# Editing a helical minibinder against a Bacillaceae glyoxalase-family protein

The starting design was a minibinder of 75 residues, built from two helices joined by a loop. It had no reliably predicted way of sitting on its target, a glyoxalase/fosfomycin resistance/dioxygenase domain-containing protein from Bacillaceae, of which the sequence below may be a single domain. All structures and binding outcomes described here came from a computer model, and none was measured.

Target: MNILKVYTPVFIRNNQLEESIAFYEQLLGERSDLRFSYHEAGMEIATVSSILLVAGPEGSIAPVKEMKLALLVDSLNEWKEELVKKGATILSEPQEVPTGYNMFVRHPDGSLVEYIEWVNEKVAAINLIRDE

Starting design: SPFTEEQLERLIRIVQRMMDEIRYQMDQLEEIAEEGGGEGAEEIEEELERLSREYRKLYRVLRRLKAMLREIRNQ

Folding the sequences together gives this model.
């Protein structure tokens, strides 16, 4: 049971996305490595190093804007069981997203945290689309 | 190919499902535009154009994946 990557979420409007990607690429010295549309949520998503850019209209962003962290993990089901034992509250059951699955968790300290499990072929498809 | 035959088959299914989801969303927006009597029409048209561009990208990816799968099967 492992945390594979820790992301810091940054919430922006859609018209800021290109400039924000460019800014973080320059600041961090790394190219964006994941970028996709999450149509069901009304969001555009991009990663640069440990920065998770979440772009969307205010109505789409507002419910998740308090999110403190996003954690890429190896297994949502194993983490769900452990988190409940440690006193966290599962706010949403694991559900399908464009990269695989996610769930939202309220940590005992009150922080809103997203837990993400990738499905390798889904991420590969996203990368093929981005390169098109 | 960086992908096995089985991986390509899974990728093709994933891309096809993504295209189906975009098609569904486009159909929903078209229905809203017909029912709404023109309110928000410019915003709906912009979203339809964006979804259409995404659909065309996925179609090109799908064609490439199918070509790769044919190559593997012909060896």
């Amino acid at each position: 049971m492992n945390i594979l990557k820790v992301y810091t979420p940054v919430f922006i409007r859609n018209n800021q996305l290109e400039e924000s990607i460019a800014f973080y690429e320059q600041l961090l010295g790394e190219r964006s490595d994941l970028r996709f549309s999450y149509h069901e949520a009304g969001m555009e998503i991009a990663t640069v190093s440990s920065i998770l850019l979440v772009a969307g209209p205010e109505g789409s962003i507002a419910p998740v804007k308090e999110m403190k962290l996003a954690l890429l993990v190896d297994s949502l089901n194993e983490w769900k069981e452990e988190l409940v034992k440690k006193g966290a509250t599962i706010l949403s059951e694991p559900q399908e997203v464009p990269t695989g699955y996610n769930m939202f968790v309220r940590h005992p300290d009150g922080s809103l945290v997203e837990y993400i499990e990738w499905v390798n072929e889904k991420v590969a498809a996203i990368n093929l689309i981005r390169d098109e | 190919s960086p992908f096995t035959e089985e991986q390509l088959e899974r990728l093709i299914r994933i891309v096809q499902r993504m295209m189906d989801e975009i098609r569904y969303q486009m159909d929903q927006l078209e229905e809203i535009a017909e029912e709404g009597g023109g309110e928000g029409a410019e915003e709906i048209e912009e979203e339809l154009e964006r979804l259409s561009r995404e659909y065309r990208k996925l179609y090109r990816v799908l064609r490439r994946l199918k070509a790769m799968l044919r190559e593997i099967r012909n060896q």

Each trial applied one or more edits to the best design so far, called the incumbent, and was judged against it.

## The first helix and the loop before it

Trial 1 changed phenylalanine 3 to tyrosine, in the binder's opening loop, and leucine 11 to isoleucine, in its first helix. The predicted effect was strongly positive, and both edits were carried forward. The binder now took up a defined position, with Tyr3 resting on the target's Ala124 and Ile11 against its Glu121, Ala124 and Ala125. Alanines leave a shallow, nonpolar patch on a helix, which an aromatic ring or a branched hydrocarbon can cover. That plausibly helped, although the contributions of the two edits could not be separated.

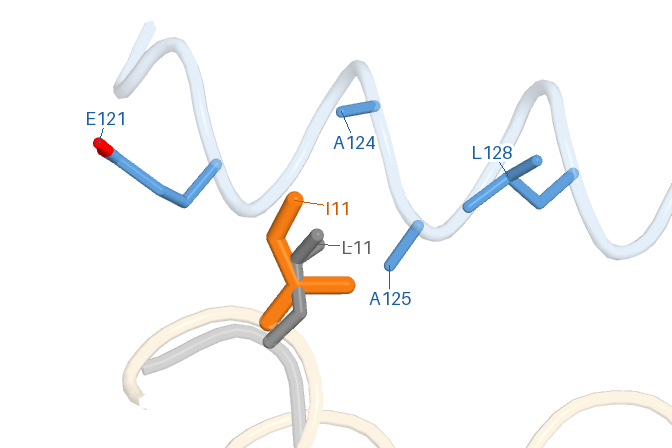
Leucine 11 to isoleucine near the target's Glu121, Ala124, Ala125 and Leu128, with the old side chain in gray, the new one in orange and target residues in blue. Throughout, dashed lines are the polar contacts of just the one model drawn; the description keeps to bonds found in a majority of the models.

Trial 2 changed methionine 18 to isoleucine and glutamine 25 to asparagine, both in the first helix. By the model, this variant was much less likely to bind. Met18 had packed against the target's Ile129, whereas the shorter isoleucine only grazed it. Neither amide at position 25 held a lasting contact with the target. Lost reach at position 18 was therefore the likelier cause, though asparagine is also a poorer helix former than glutamine.

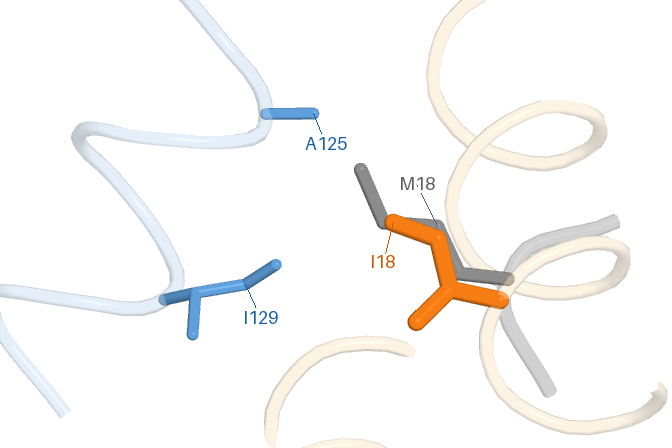
Methionine 18 to isoleucine, beside the target's Ala125 and Ile129.

Trial 3 changed glutamine 25 to methionine alone. The modelled interface improved, and the variant became the incumbent. Where glutamine had found no stable partner, Met25 lay against the target's His39, and Glu54 in the binder's second helix gained a hydrogen bond to the same histidine. A flexible, sulfur-containing side chain suits the face of an aromatic ring, so the edit probably gave the binder an extra foothold away from the target helix it already touched.

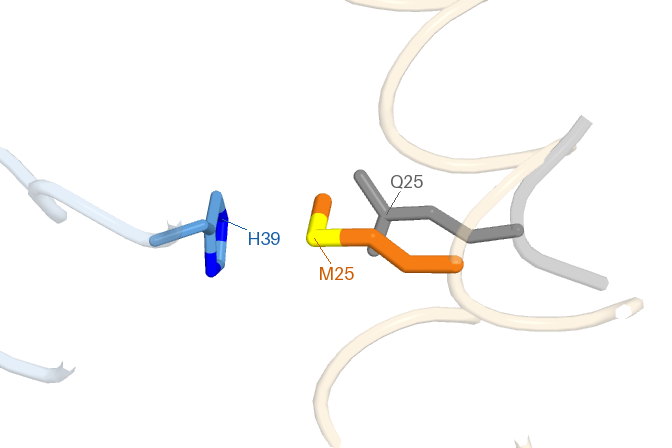
Glutamine 25 to methionine, with the target's His39.

## Contacts along both helices

Trial 4 combined arginine 10 to lysine, isoleucine 11 to asparagine, arginine 50 to tryptophan and leucine 51 to methionine. The predicted effect was strongly negative, and the model could no longer place the binder with confidence. In the incumbent, Arg10 had leaned on the target's Glu121, and Ile11 on Glu121 and Ala125. Arg50 had merely brushed the target's Ser37, His39 and Glu44, and Leu51 its His39. Putting a polar amide on the nonpolar patch at position 11 was a reasonable suspect, but any of the four edits could have contributed.

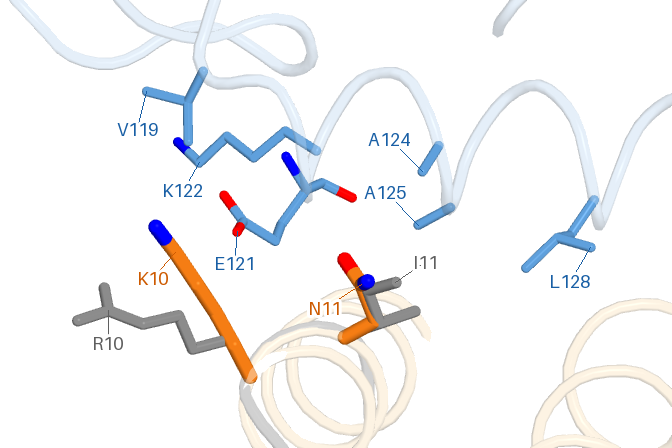
Isoleucine 11 to asparagine and arginine 10 to lysine, laid onto the earlier design's pose near the target's Val119, Glu121, Lys122, Ala124, Ala125 and Leu128.

Trial 5 changed arginine 60 to lysine in the second helix. The modelled interface was essentially unchanged, so the incumbent stayed. Arg60 had both packed against the target's Glu132 and formed a salt bridge with it, and lysine kept only the packing. That bridge appeared dispensable, perhaps because the binder's Arg64 also paired with Glu132.

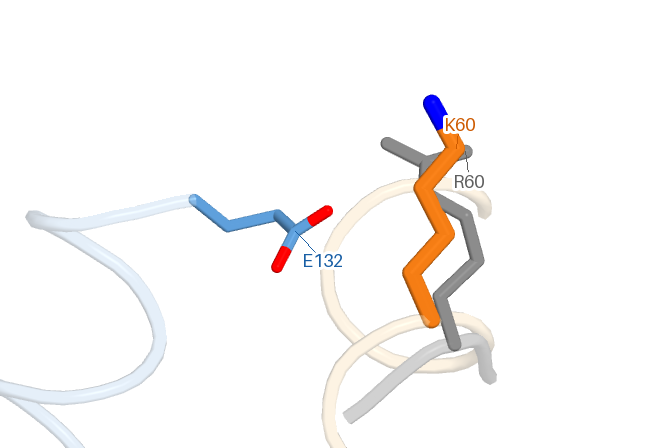
Arginine 60 to lysine, next to the target's Glu132.

Trial 6 returned methionine 25 to glutamine and changed arginine 50 to leucine. The variant was less likely to bind, by the model. Gln25 made only glancing contact with the target's His39, the hydrogen bond from the binder's Glu54 disappeared, and Leu50 gave up the faint contacts of the arginine. This mirrored trial 3 and supported the value of Met25, without ruling out a cost at position 50.

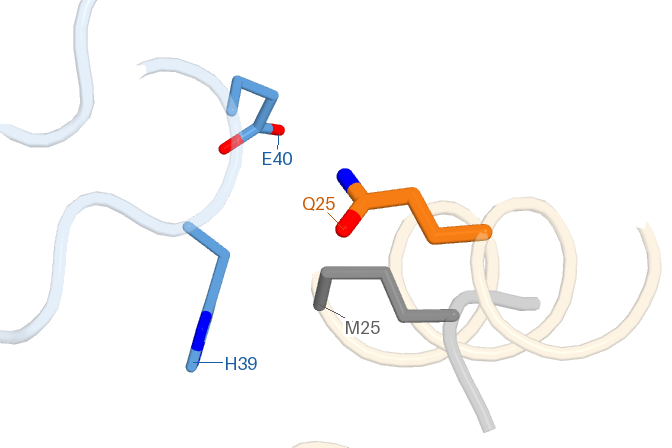
Methionine 25 to glutamine, near the target's His39 and Glu40.

Trial 7 changed glycine 40 to histidine in the loop between the binder's helices. The predicted effect was neutral, and the edit was not kept. Neither residue engaged the target, so the added ring had nothing to offer the interface.

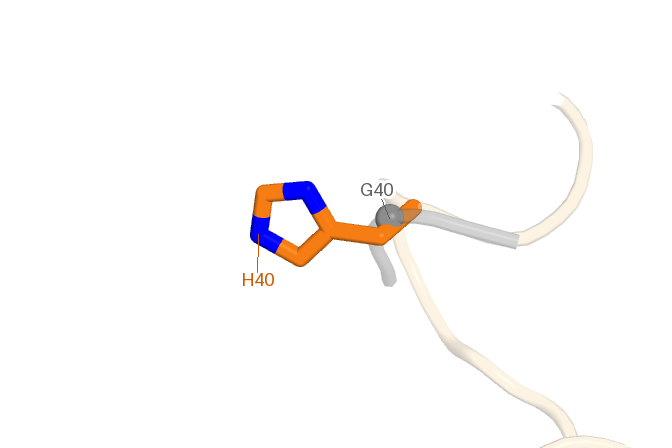
Glycine 40 to histidine, with no target residue close enough to be drawn.

Trial 8 changed arginine 17 to lysine and arginine 64 to lysine. By the model, binding was about as likely as before, and the incumbent remained. Lys17 preserved the salt bridge to the target's Glu96, and Lys64 the one to its Glu132. The close approach between Arg17 and the target's similarly charged Lys122 went away, with no evident benefit. These positions seemed to accept either positive side chain.

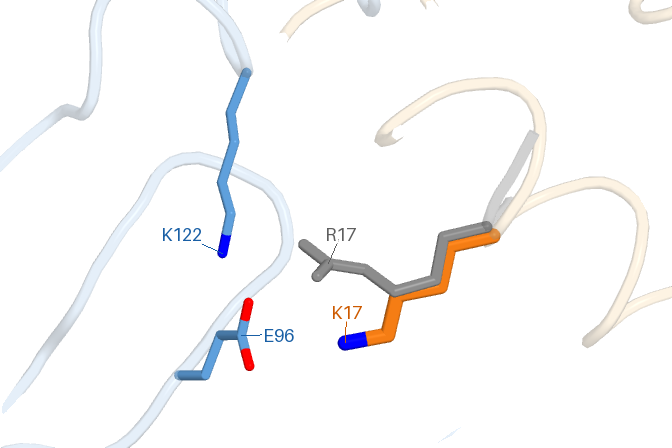
Arginine 17 to lysine, with the target's Glu96 and Lys122.

Trial 9 made four edits in the second helix: glutamate 45 to alanine, serine 52 to glycine, leucine 58 to lysine and alanine 67 to arginine. The modelled interface improved, and all four passed into the new incumbent. Only position 58 touched the target, where lysine packed against Ile129 as leucine had done. Lysine can do this because its charged tip sits on a long hydrocarbon stem. The binder's Glu54 also came close to the target's Glu44, an unfavorable pairing in itself. The contacts did not explain the gain, and no single edit could be credited.

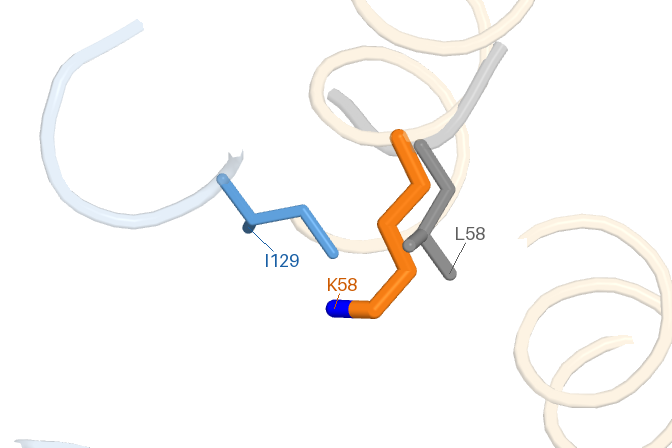
Leucine 58 to lysine, beside the target's Ile129.

Trial 10 changed isoleucine 11 to aspartate, glutamate 54 to valine, lysine 58 to asparagine and arginine 60 to histidine. The variant was far less likely to bind, by the model, which found no dependable placement for it. The replaced residues had all touched the target: Ile11 at Glu121 and Ala125, Glu54 at His39, Lys58 at Ile129 and Arg60 at Glu132. Aspartate 11 would put a negative charge on a nonpolar patch and beside a glutamate. As in trial 4, a polar residue there was suspect, but the other edits prevented a firm attribution.

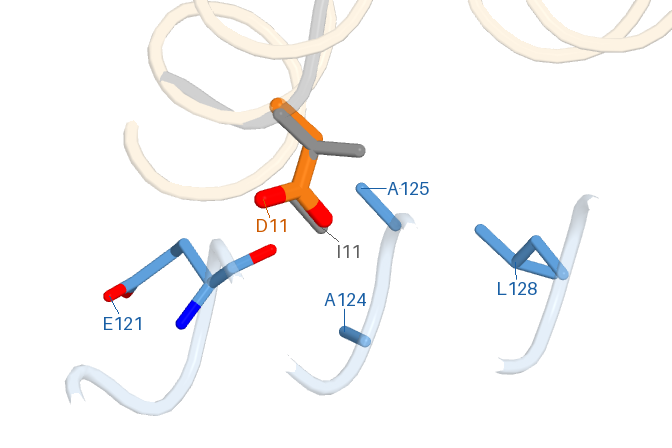
Isoleucine 11 to aspartate, laid onto the earlier design's pose near the target's Glu121, Ala124, Ala125 and Leu128.

## Side chains facing the target helix from Glu121 to Arg130

Trial 11 changed isoleucine 14 to leucine in the first helix. The modelled interface deteriorated sharply. Both residues packed against the target's Glu121 and Lys122, so the contacts alone gave no reason. The two side chains have the same atoms but branch at different points, which suggested that this spot was sensitive to exact shape.

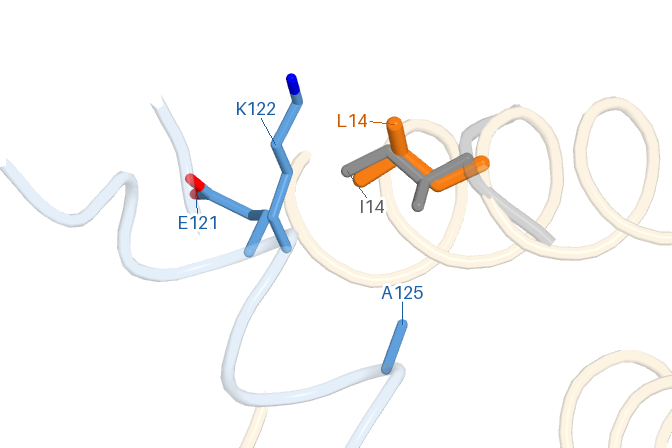
Isoleucine 14 to leucine, among the target's Glu121, Lys122 and Ala125.

Trial 12 changed arginine 17 to isoleucine and valine 61 to leucine. The predicted effect was negative. Ile17 lost touch with the target, giving up the salt bridge to Glu96. Leu61 met the same target residues as valine, namely Leu128, Ile129 and Glu132, but the binder's neighboring Arg60 lost its bridge to Glu132, and its Glu54 drew away from the target's Glu44. Since trial 5 had tolerated losing the bridge at position 60, the missing charge at 17 or the extra bulk at 61 seemed more likely to be responsible.

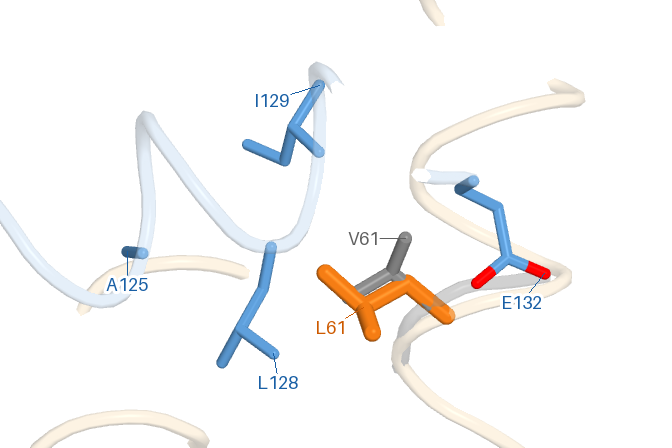
Valine 61 to leucine, with the target's Ala125, Leu128, Ile129 and Glu132.

Trial 13 changed lysine 58 to tryptophan. By the model, the binder became less likely to bind. The large ring kept the contact with the target's Ile129 and reached Ala125 as well, but the binder's Met18 no longer packed on Ile129, and its Glu54 moved away from the target's Glu44. Tryptophan probably crowded a space shared by the two binder helices, gaining a contact at the expense of a more useful one.

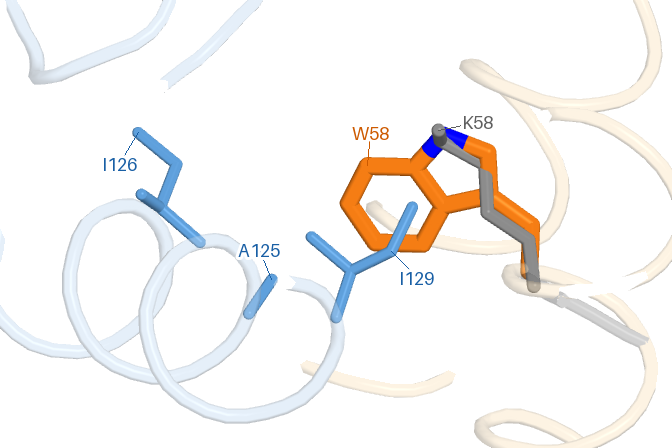
Lysine 58 to tryptophan, near the target's Ala125, Ile126 and Ile129.

Trial 14 changed isoleucine 14 to arginine, and the predicted effect was large and negative. Arg14 still touched the target's Lys122, but it brought a positive charge close to that lysine and stopped packing on Glu121. Further along the binder, Arg17 lost its bridge to the target's Glu96, Met25 left His39, and Glu54 was no longer near Glu44. Repulsion may have added to the damage, but the leucine result suggested that losing isoleucine's shape was costly by itself.

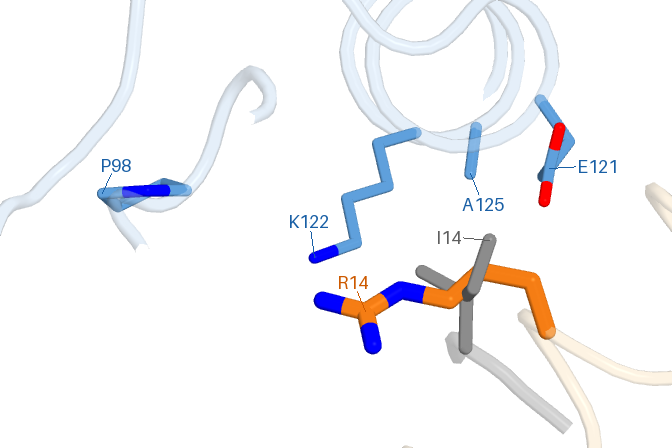
Isoleucine 14 to arginine, with the target's Pro98, Glu121, Lys122 and Ala125.

## The second helix and the rim of the interface

Trial 15 changed arginine 56 to tyrosine. The modelled interface held level, and the edit was set aside. Neither side chain made sustained contact with the target, which probably explained why exchanging a charge for an aromatic ring mattered so little.

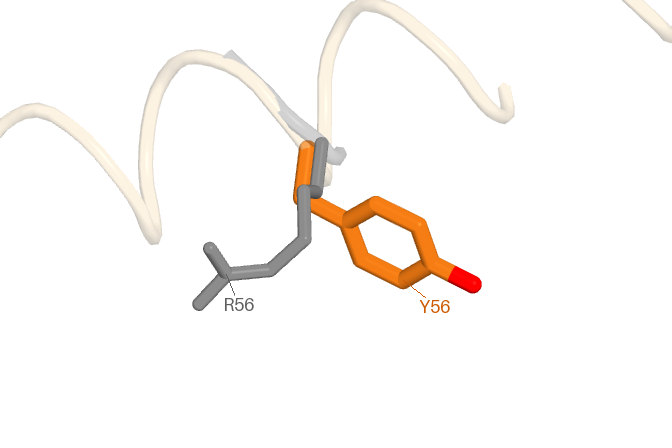
Arginine 56 to tyrosine, with no target residue within drawing range.

Trial 16 changed valine 61 to proline. This variant was much less likely to bind, by the model. Pro61 still met the target's Ile129 and Glu132 but no longer reached Leu128. The binder's Lys57 also stopped packing on Ile129, and its Glu54 left the target's His39 and Glu44. Proline cannot donate the backbone hydrogen bond that a helix needs, so it probably distorted this stretch and displaced several side chains at once.

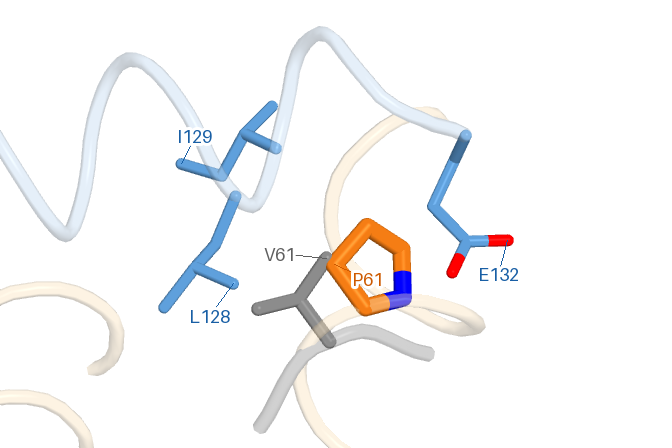
Valine 61 to proline, beside the target's Leu128, Ile129 and Glu132.

Trial 17 changed tyrosine 3 to isoleucine and leucine 51 to tyrosine. The modelled interface deteriorated. Ile3 failed to keep the contact that tyrosine had made with the target's Ala124, while Tyr51 packed against its His39, which leucine had only skimmed. Either the new contact did not repay the loss at position 3, or a bulky ring at 51 carried a cost of its own.

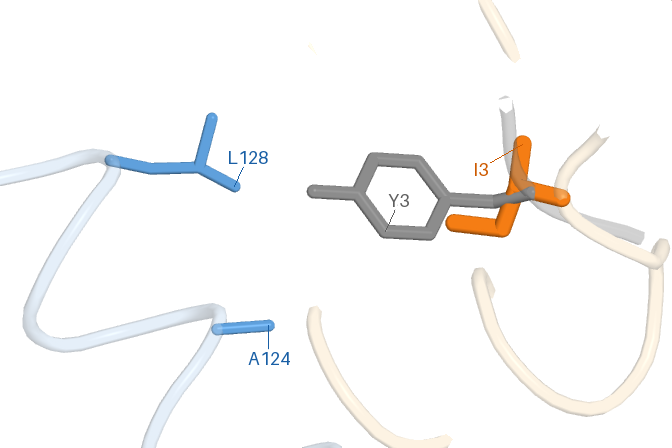
Tyrosine 3 to isoleucine, near the target's Ala124 and Leu128.

Trial 18 changed lysine 58 to arginine. The predicted effect was negligible, and lysine was retained. Arginine packed against the target's Ile129 too, consistent with a long, flexible stem being sufficient there. The binder's Glu54 lost both its hydrogen bond to the target's His39 and its closeness to Glu44. Those changes may have offset each other, or the hydrogen bond may have counted for little.

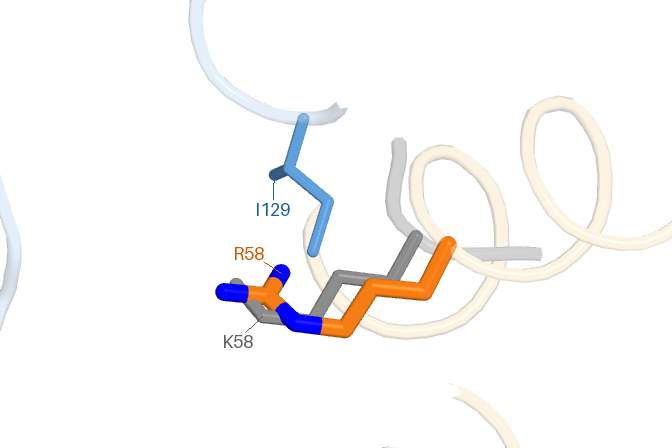
Lysine 58 to arginine, with the target's Ile129.

Trial 19 changed methionine 18 to alanine and leucine 51 to tryptophan. The modelled interface deteriorated markedly. Alanine was too short to reach the target's Ile129. Trp51 packed on the target's His39, while the binder's Glu54 lost its hydrogen bond there and moved away from Glu44. Together with trial 2, this pointed to the length of Met18 as important, although neither trial edited it alone.

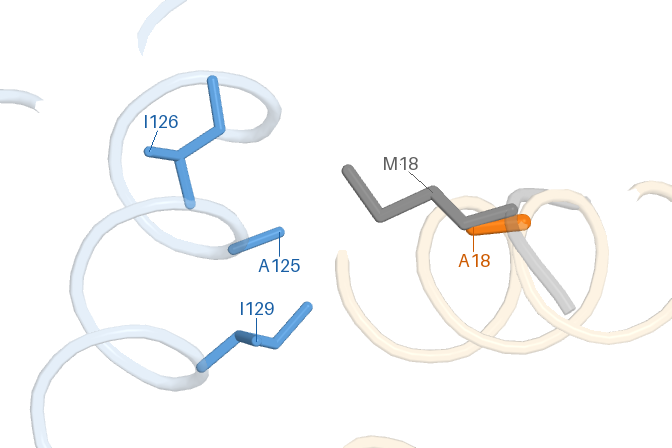
Methionine 18 to alanine, near the target's Ala125, Ile126 and Ile129.

## What this target wants from a binder

The best design overall came from trial 9. It differed from the start by Tyr3, Ile11, Met25, Ala45, Gly52, Lys58 and Arg67. By the model, it was far more likely to bind than the starting design, and its interface was predicted with confidence.

Final design: SPYTEEQLERIIRIVQRMMDEIRYMMDQLEEIAEEGGGEGAEEIAEELERLGREYRKKYRVLRRLKRMLREIRNQ

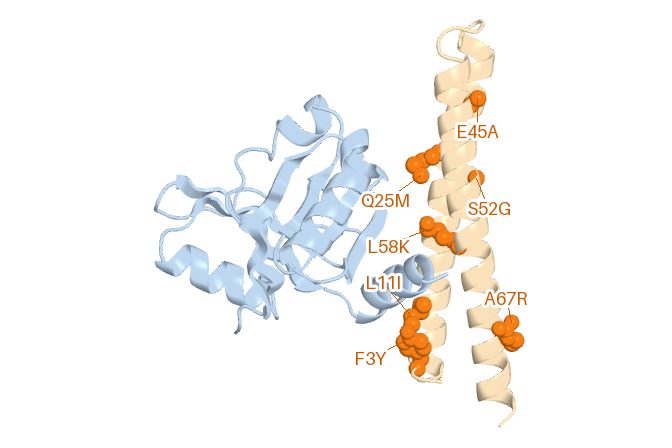
The whole final complex, with the target in pale blue, the binder in pale orange and the side chains that differ from the start as orange spheres.

The predictions favored close, mostly nonpolar packing along the target helix from Glu121 to Ile129. At one end, the binder's Tyr3 covered Ala124, Ile11 lay on Glu121 and Ala125, and Ile14 fitted against Glu121 and Lys122. Position 14 was especially demanding, since even leucine was a poor substitute. At the other end, the target's Ile129 was surrounded by the binder's long Met18, compact Val61, a flexible lysine or arginine at 58, and Lys57, which also hydrogen-bonded to its backbone. Methionine at binder position 25 added a favorable contact with the target's His39.

Around this core, the predictions favored positive side chains facing the target's glutamates: binder position 10 toward Glu121, 17 toward Glu96, and 60 and 64 toward Glu132. Lysine served about as well as arginine at 17, 60 and 64.

They argued against replacing Ile14, putting tryptophan at 58 or breaking the second helix with proline at 61. With less certainty, because other edits came along, they also disfavored polar residues at 11, shorter side chains at 18, isoleucine at 3 or 17, and large rings at 51.